Tuning an antibody Fv against a phage protein

The target, a phage protein from bacteria: MSVESNTMIEELGDKGHWLRKFRKAKNLNTLQLMVSNAIDKYHKTPAIAAAIYLAECQREREMEQGRYLDR

The starting Fv: VH: EVQLVQSGAEVKKPGESLKISCKGSGYTFKNIAIGWVRQMPGKGLEWMGDISPDDSYTTYSEKFKVQVTISADKSISTAYLQWSSLKASDTAMYYCARKRRRITPFPPSHMHYWGQGTLVTVSS VL: DIVMTQTPLSLSVTPGQPASISCRSSQSLQFGGEIHANHWYLQKPGQSPQLLIYKASIRFSGVPDRFSGSGSGTDFTLKISRVEAEDVGVYYCSQGLTIPRTFGQGTKVEIK

Predicted complex (target, then binder):
């Protein structure tokens, strides 16, 4: 595995990376589509899939509360 | 509109084979997991297993792993539940259900849309 | 296997009154500190199950807001703020954290 591949896994395995992308969703339907597309691409990489789901969870709470959350 | 349409009711004898079907429409079938759930007469719900049709990756409840085969043919948007030798105790309603996404190692896992059910009756 | 235990198993409710169903799991359903892999389904008489609530508290599309879910860890509750005739049926709690996925024994809700 190359150094660039390891760096990509570290970046994509970060909840914050995915949360910044998901904060672009304007409603839950758009969020569900974005998450599903990301999972379709990265489902075989456990660290990345976990980051995606954790970011989805935080973004769902943010939309429900109408504000961004620190965690 | 997402729809899951199951094959019709079956009346079988012990020892016979059976393959029931679940056809999905209104979405990209191959990309989203299908699960199977058993409901014995007058009883609750039992998860049997899931399949991701794209690569046929399958997860089974240990209880059902040797009793049934779960498969899919993504070219006709259809998932299957199959017995090689039915028993009277297999008498039940069988539901297919579409999950939210393909199978992943991470929770949560839940069933979004359900088929109408296939009643299987196994009697002498 | 994670055992899901519902109480009560049967509930008779006057129309317009609230109803509450409890569900306890034999293990924590917590994933990542914030996600609870508890889900709720309704099976109306003669119908297939339908999803009501997922992740303990998120209402599925099209589900009326009189349905709400709450809880964490091992204890979860489904509430109906005002029961209507169309709400009769068997309510199942479930967990989607581990294999096998498991369901509670069901709570039959009927109108008296």
């Amino acid at each position: 595995m190359s150094v660039e591949s390891n760096t990509m896994i570290e970046e994509l395995g970060d909840k914050g990376h995915w949360l910044r992308k998901f904060r672009k969703a304007k409603n839950l339907n758009t969020l569900q589509l974005m998450v599903s597309n990301a999972i379709d691409k990265y489902h075989k990489t456990p660290a990345i899939a976990a980051a995606i789901y954790l970011a989805e969870c935080q973004r769902e709470r943010e939309m429900e509360q109408g504000r961004y959350l620190d965690r | 509109e997402v729809q899951l349409v199951q094959s019709g009711a079956e009346v079988k004898k012990p020892g016979e084979s059976l393959k029931i079907s679940c056809k999905g429409s209104g979405y990209t079938f191959k990309n989203i997991a299908i699960g199977w759930v058993r409901q014995m007469p007058g009883k609750g719900l039992e998860w049997m297993g899931d399949i991701s049709p794209d690569d046929s990756y399958t997860t089974y409840s240990e209880k059902f792993k040797v009793q049934v085969t779960i498969s899919a043919d993504k070219s006709i948007s259809t998932a299957y539940l199959q017995w090689s030798s039915l028993k009277a105790s297999d008498t039940a309603m069988y539901y297919c259900a579409r999950k939210r996404r393909r199978i992943t190692p991470f929770p949560p896992s839940h069933m979004h849309y359900w088929g109408q059910g296939t009643l299987v009756t196994v009697s002498s | 296997d994670i055992v899901m235990t519902q109480t009560p198993l049967s509930l008779s409710v006057t129309p317009g009154q609230p109803a509450s169903i409890s569900c306890r799991s034999s293990q924590s359903l917590q994933f990542g500190g914030e996600i609870h892999a508890n889900h709720w389904y309704l099976q109306k008489p003669g119908q297939s199950p339908q999803l009501l609530i997922y992740k303990a508290s998120i209402r599925f599309s099209g589900v009326p807001d009189r349905f709400s879910g709450s809880g964490s860890g091992t204890d979860f509750t489904l509430k109906i703020s005002r029961v209507e005739a169309e709400d009769v049926g068997v309510y199942y709690c479930s967990q989607g954290l581990t294999i096998p996925r498991t369901f509670g024994q069901g709570t039959k809700v009927e109108i008296k």

The site was mostly helical. CDR-H3 met a polar patch (Gln32, Ser36, Asp40, Glu56) and a nonpolar stretch (Ile39, Pro46, Ala49, Ala50), while the VL loops covered Tyr53, Leu54, Cys57 and nearby charges. Binder residues are marked VH or VL, and unmarked residues are the target's. Numbering is sequential along each chain. All structures and effects came from computing and comparing predicted interfaces, and none was measured. Each design was compared with the working design, meaning the best so far.

1. The change was VL I35V, and the predicted verdict was neutral for binding. Isoleucine had rested against Tyr53, Leu54 and Cys57. Valine, one carbon shorter, kept Leu54 and Cys57 but lost Tyr53, apparently at little cost. The starting Fv remained the working design.

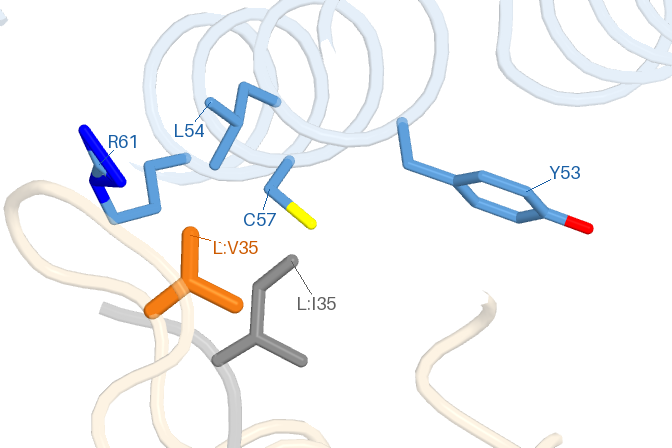
VL I35V beside Tyr53, Leu54, Cys57 and Arg61, with the old side chain gray, the new one orange and target residues blue. Dashes in these pictures mark polar contacts in a single prediction; the description keeps to bonds found in a majority of the models.

2. VH F106I left predicted binding about the same. Isoleucine covered Pro46, Ala49 and Ala50, as phenylalanine had, and also reached Tyr53. This nonpolar patch did not seem to require an aromatic ring, but the extra contact brought no clear gain and the change was not kept.

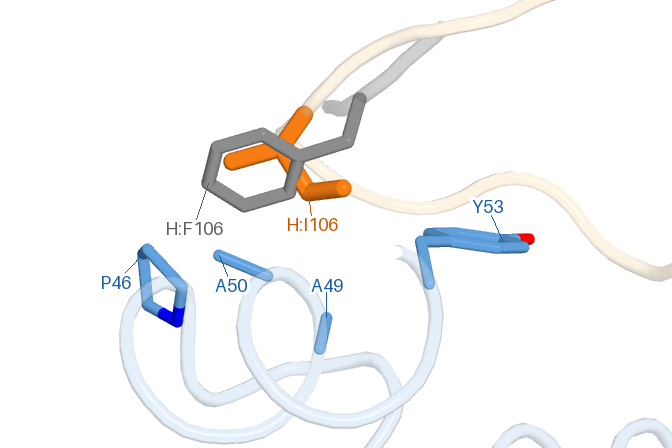
VH F106I with Pro46, Ala49, Ala50 and Tyr53.

3. Modelling suggested that VH R100I + VH R102L + VL G32M + VL K55N hindered recognition of the target. Three of the original residues had formed salt bridges: VH Arg100 with Glu56, VH Arg102 with Asp40, and VL Lys55 with Glu56 and Glu60. VL Gly32 had only grazed Leu54. The variant could not be placed reliably and was dropped. Removing positive charges opposite acidic residues was a plausible cause, though no single change could be blamed.

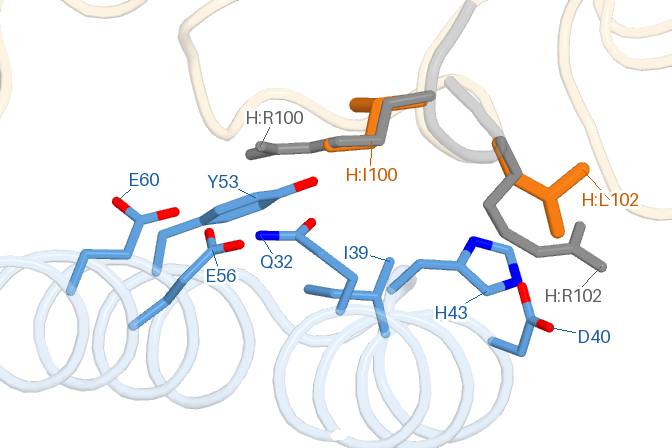
VH R100I + VH R102L laid onto the earlier design's pose, near Gln32, Asp40, His43 and Glu56.

4. With VL I35Y, expected binding was essentially unaffected. The larger tyrosine stayed on Cys57 but exchanged Tyr53 and Leu54 for Gln58 and Arg61. One set of contacts seemed to offset the other, and the working design kept its isoleucine.

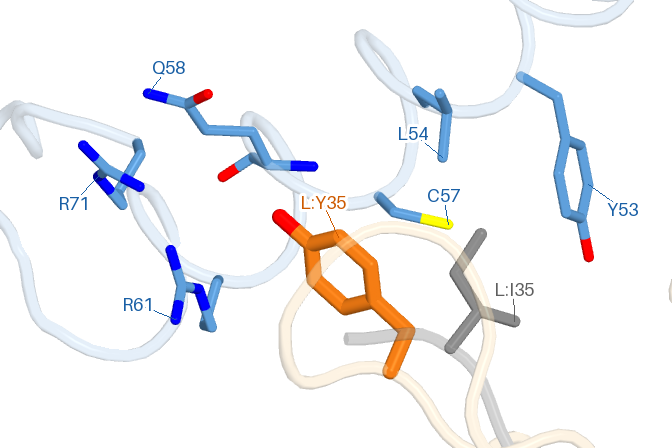
VL I35Y among Tyr53, Leu54, Cys57, Gln58 and Arg61.

5. For VH R102K, the computed verdict was strongly destabilizing for binding. Arginine had paired with Asp40 and lain against His43, whereas the lysine variant had no dependable pose and was discarded. Since lysine preserved the charge, arginine's longer reach or its flat guanidinium group, which can donate several hydrogen bonds, may have mattered.

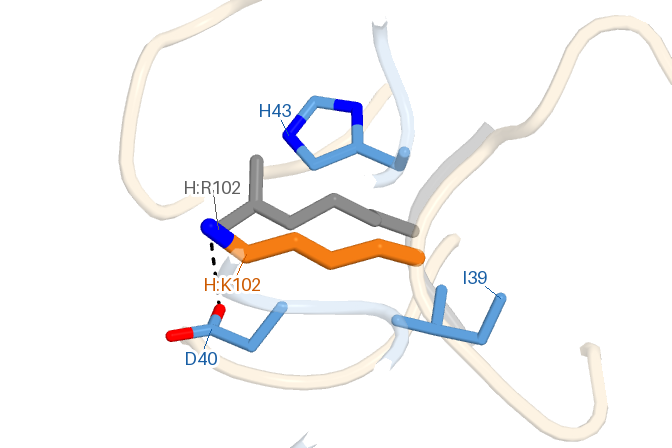
VH R102K next to Ile39, Asp40 and His43.

6. VH R101G greatly weakened predicted binding. This arginine had hydrogen-bonded to Gln32 and Ser36, lain along Val35, Ser36 and Ile39, and formed a salt bridge with Glu56. Glycine had no side chain to do any of that and may also have loosened the loop. No trustworthy pose emerged, and the change was rejected.

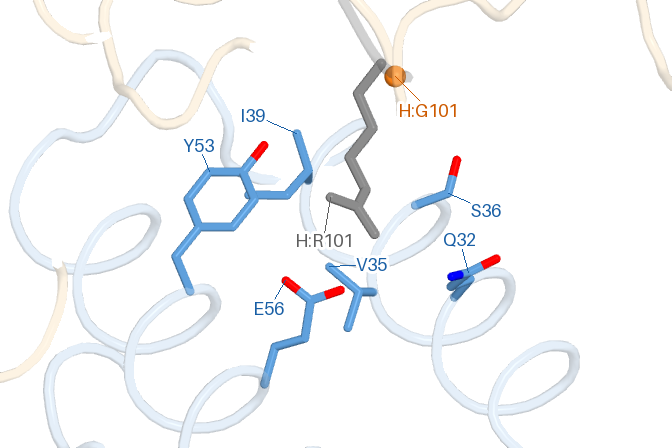
VH R101G with Gln32, Val35, Ser36, Ile39 and Glu56.

7. The model indicated that VH R101Q impaired recognition of the target. Glutamine can form hydrogen bonds, but it is shorter than arginine and cannot make the salt bridge to Glu56. That was a possible explanation, although the pose was too uncertain to show new contacts. The working design stayed as it was.

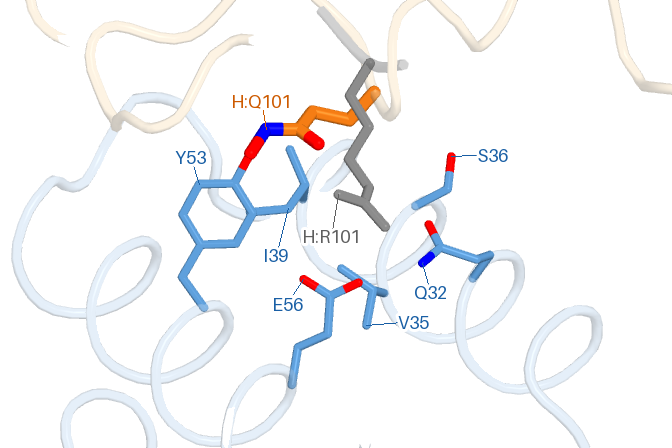
VH R101Q alongside Gln32, Ser36, Ile39, Tyr53 and Glu56.

8. With VH P107L, predicted binding improved greatly. Proline had only brushed Tyr53, while leucine settled against Ala49, Ala50 and Tyr53, and neighbouring VH Phe106 gave up Ala50. Two small alanines beside an aromatic ring offer a natural seat for a branched hydrophobic side chain, so better filling probably helped, as a freer backbone also might have. This became the working design.

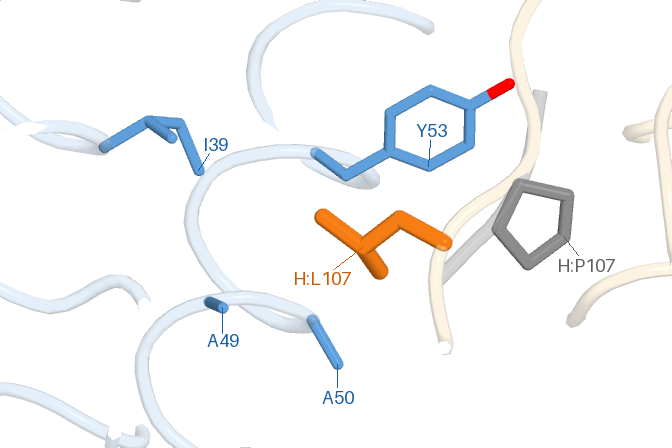
VH P107L near Ile39, Ala49, Ala50 and Tyr53.

9. The change VL I58L was predicted to be stabilizing for binding. In the working design, isoleucine made only marginal contact with Glu60, whereas leucine leaned on both Glu60 and Glu64. Moving the branch point outward probably suited the nonpolar stems of these glutamates. The change was carried forward with VH P107L.

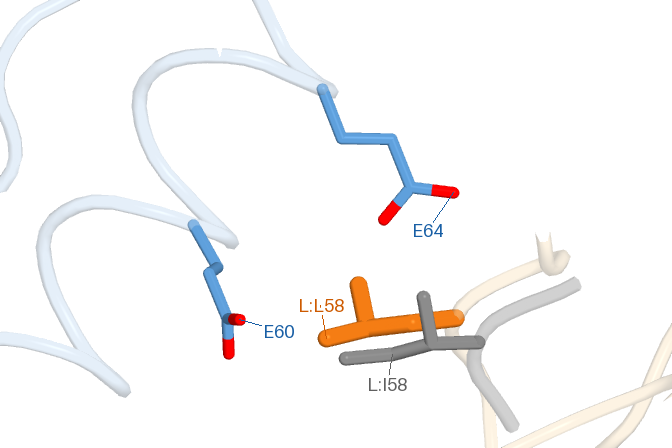
VL I58L beside Glu60 and Glu64.

10. VH N31H + VH R101Y + VH T104V + VL I35V strengthened modelled binding. VH His31 pressed against Asp40 and hydrogen-bonded to it, where asparagine had hardly reached. VH Arg101 had by then been contacting Ile39 and Glu56. Tyrosine there covered Val35, Ser36 and Ile39 and replaced the Glu56 salt bridge with a hydrogen bond, suggesting that reach, bulk and a polar tip could stand in for charge. VH Val104 sat on Ile39, where threonine had only skimmed Ile39, His43 and Ala49. VL Val35 retained Tyr53 and Cys57. Only that last change had been tried alone, with a neutral result, so credit could not be assigned. All four entered the working design.

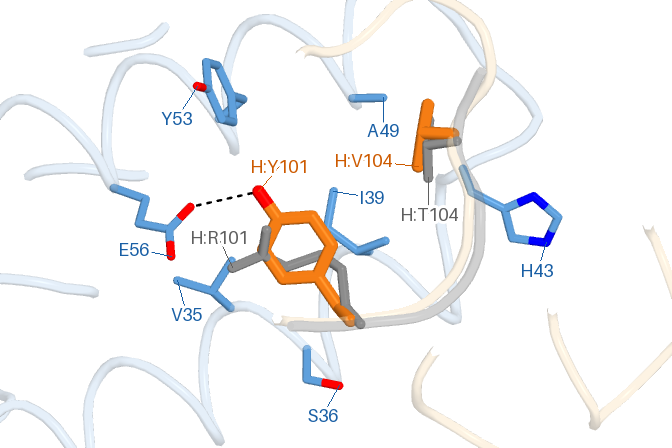
VH R101Y + VH T104V with Val35, Ser36, Ile39, His43 and Glu56.

11. Modelling suggested that VH P105L did not appreciably affect recognition. Neither proline nor leucine held a consistent contact with the target, so the added hydrophobic surface presumably had nothing to cover. The change was not kept.

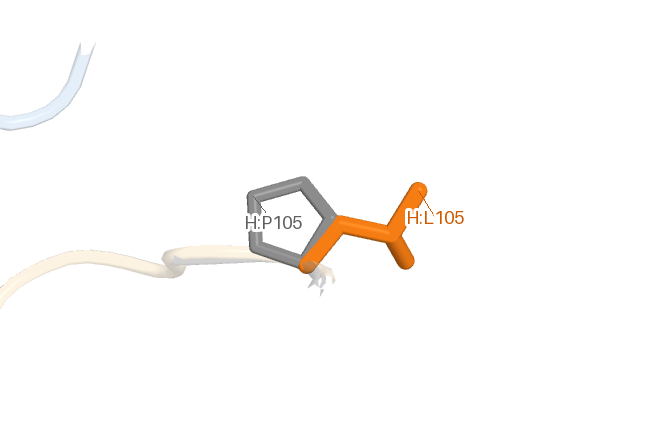
VH P105L, with no target residue close enough to be drawn.

12. As for VH F106M, predicted binding was about the same. Phenylalanine had rested on Pro46 and Ala49, while methionine merely grazed Pro46. Elsewhere, VL Glu34 lost its packing against Arg71. These contacts seemed to contribute little, and the working design was retained.

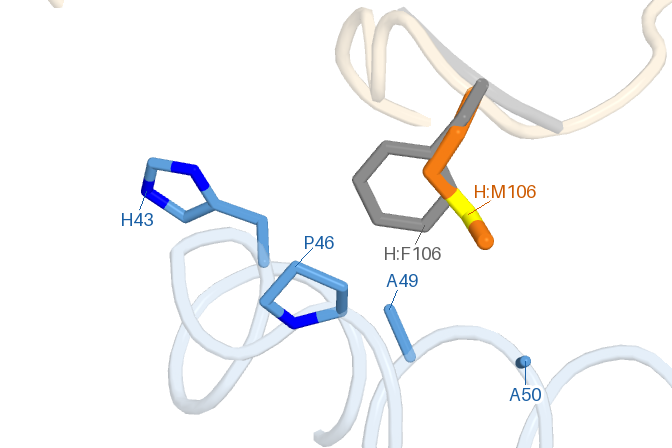
VH F106M near His43, Pro46, Ala49 and Ala50.

13. For VH I32R + VH R102G + VL G32F + VL E34S, the computed verdict was destabilizing for binding. VH Ile32 had scarcely met Ser36, but arginine there hydrogen-bonded to the Ser36 backbone, lay on Ile39 and paired with Asp40. VH His31 and VH Asp54 also gained His43, and VH Asp54 formed a salt bridge with Lys44. Against that, VH Gly102 lost arginine's hold on Ile39 and His43, VH Tyr101 lost Val35 and Ser36, and VH Val104 lost Ile39. VL Ser34 gave up the Arg71 salt bridge for a faint touch on Arg61, and VL Phe32 only brushed Leu54, as glycine had. The losses apparently outweighed the gains, and the set was dropped with no single cause isolated.

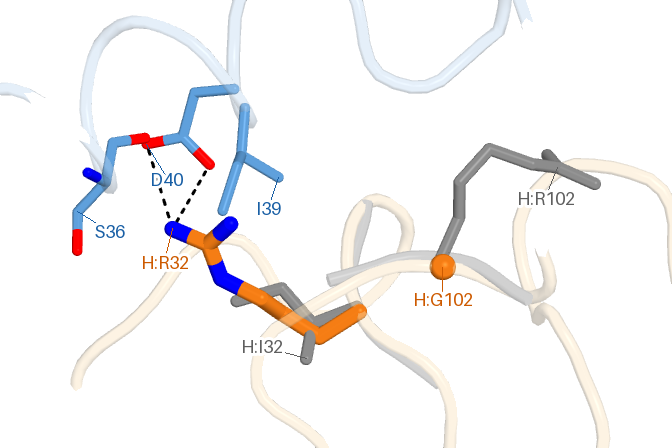
VH I32R + VH R102G by Ser36, Ile39 and Asp40, with the old binder laid onto the new pose.

14. VH R100N + VH Y101M + VH V104Y + VL V35D sharply weakened predicted binding. The pose shifted. VH Asn100 lost arginine's Gln32 contact and Glu56 salt bridge and only skimmed Tyr53, while VH Met101 lay on Tyr53 instead of Val35, Ser36, Ile39 and Glu56. VH Tyr104 exchanged Ile39 for Ala49, Tyr53 and a hydrogen bond to the His43 backbone. VL Asp35 kept Cys57 but traded Tyr53 for a salt bridge with Arg61. Among other rearrangements, VH Arg102 lost Ile39 and its hydrogen bond to His43. Loosening the grip on Ile39 and Glu56 plausibly cost more than the new contacts repaid, though the changes could not be separated. None was kept.

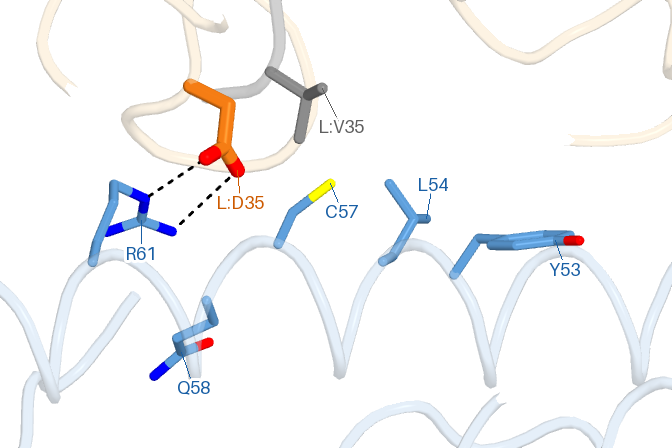
VL V35D among Tyr53, Leu54, Cys57, Gln58 and Arg61.

15. The model suggested that VH F106L made little difference to recognition. Leucine lost phenylalanine's contacts with Pro46 and Ala49 and found no lasting replacement, while VH Leu107 regained Ala50, perhaps in compensation. The change was not adopted.

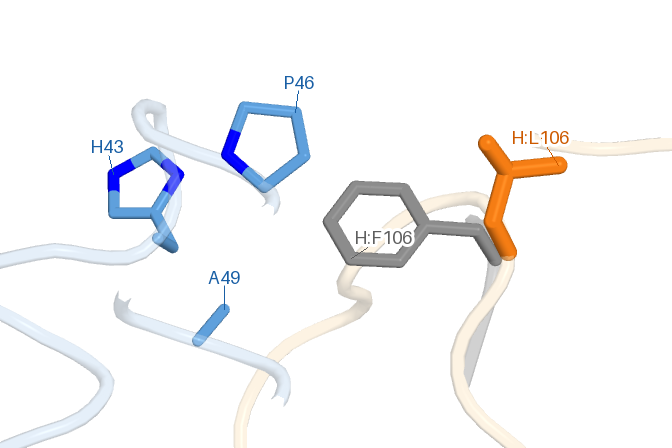
VH F106L with His43, Pro46 and Ala49.

The best overall was design 10, carrying VH N31H + R101Y + T104V + P107L and VL I35V + I58L. It was predicted to bind far better than the starting Fv, with a confidently modelled interface.

Its sequence: VH: EVQLVQSGAEVKKPGESLKISCKGSGYTFKHIAIGWVRQMPGKGLEWMGDISPDDSYTTYSEKFKVQVTISADKSISTAYLQWSSLKASDTAMYYCARKRYRIVPFLPSHMHYWGQGTLVTVSS VL: DIVMTQTPLSLSVTPGQPASISCRSSQSLQFGGEVHANHWYLQKPGQSPQLLIYKASLRFSGVPDRFSGSGSGTDFTLKISRVEAEDVGVYYCSQGLTIPRTFGQGTKVEIK

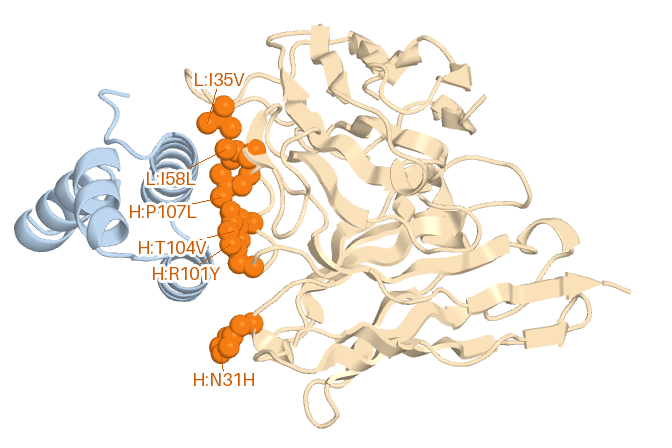
The whole final complex, with the target pale blue, the binder pale orange and side chains that differ from the start as orange spheres.

For this target, the predictions favored hydrophobic contact around Ile39, Ala49 and Tyr53, flanked by partners for the acidic residues. The clearest individual gains came from leucine at VH 107, against Ala49 and Tyr53, and leucine at VL 58, along Glu60 and Glu64. VH 102 favored arginine, even over lysine. VH 101 suited a large side chain able to cover Ile39 and bond to Glu56, as arginine and tyrosine did. Positive charges at VH 100 and VL 55, facing Glu56 and Glu60, were supported only by grouped changes, as were histidine at VH 31 and valine at VH 104.

There was more freedom at VH 106, which accepted several hydrophobic residues, at VH 105, which accepted leucine, and at VL 35, which tolerated valine or tyrosine. The predictions argued against glycine or glutamine at VH 101, replacing VH Arg102, removing several salt bridges together, and gaining new contacts at the expense of CDR-H3's hold on Ile39, His43 and Glu56.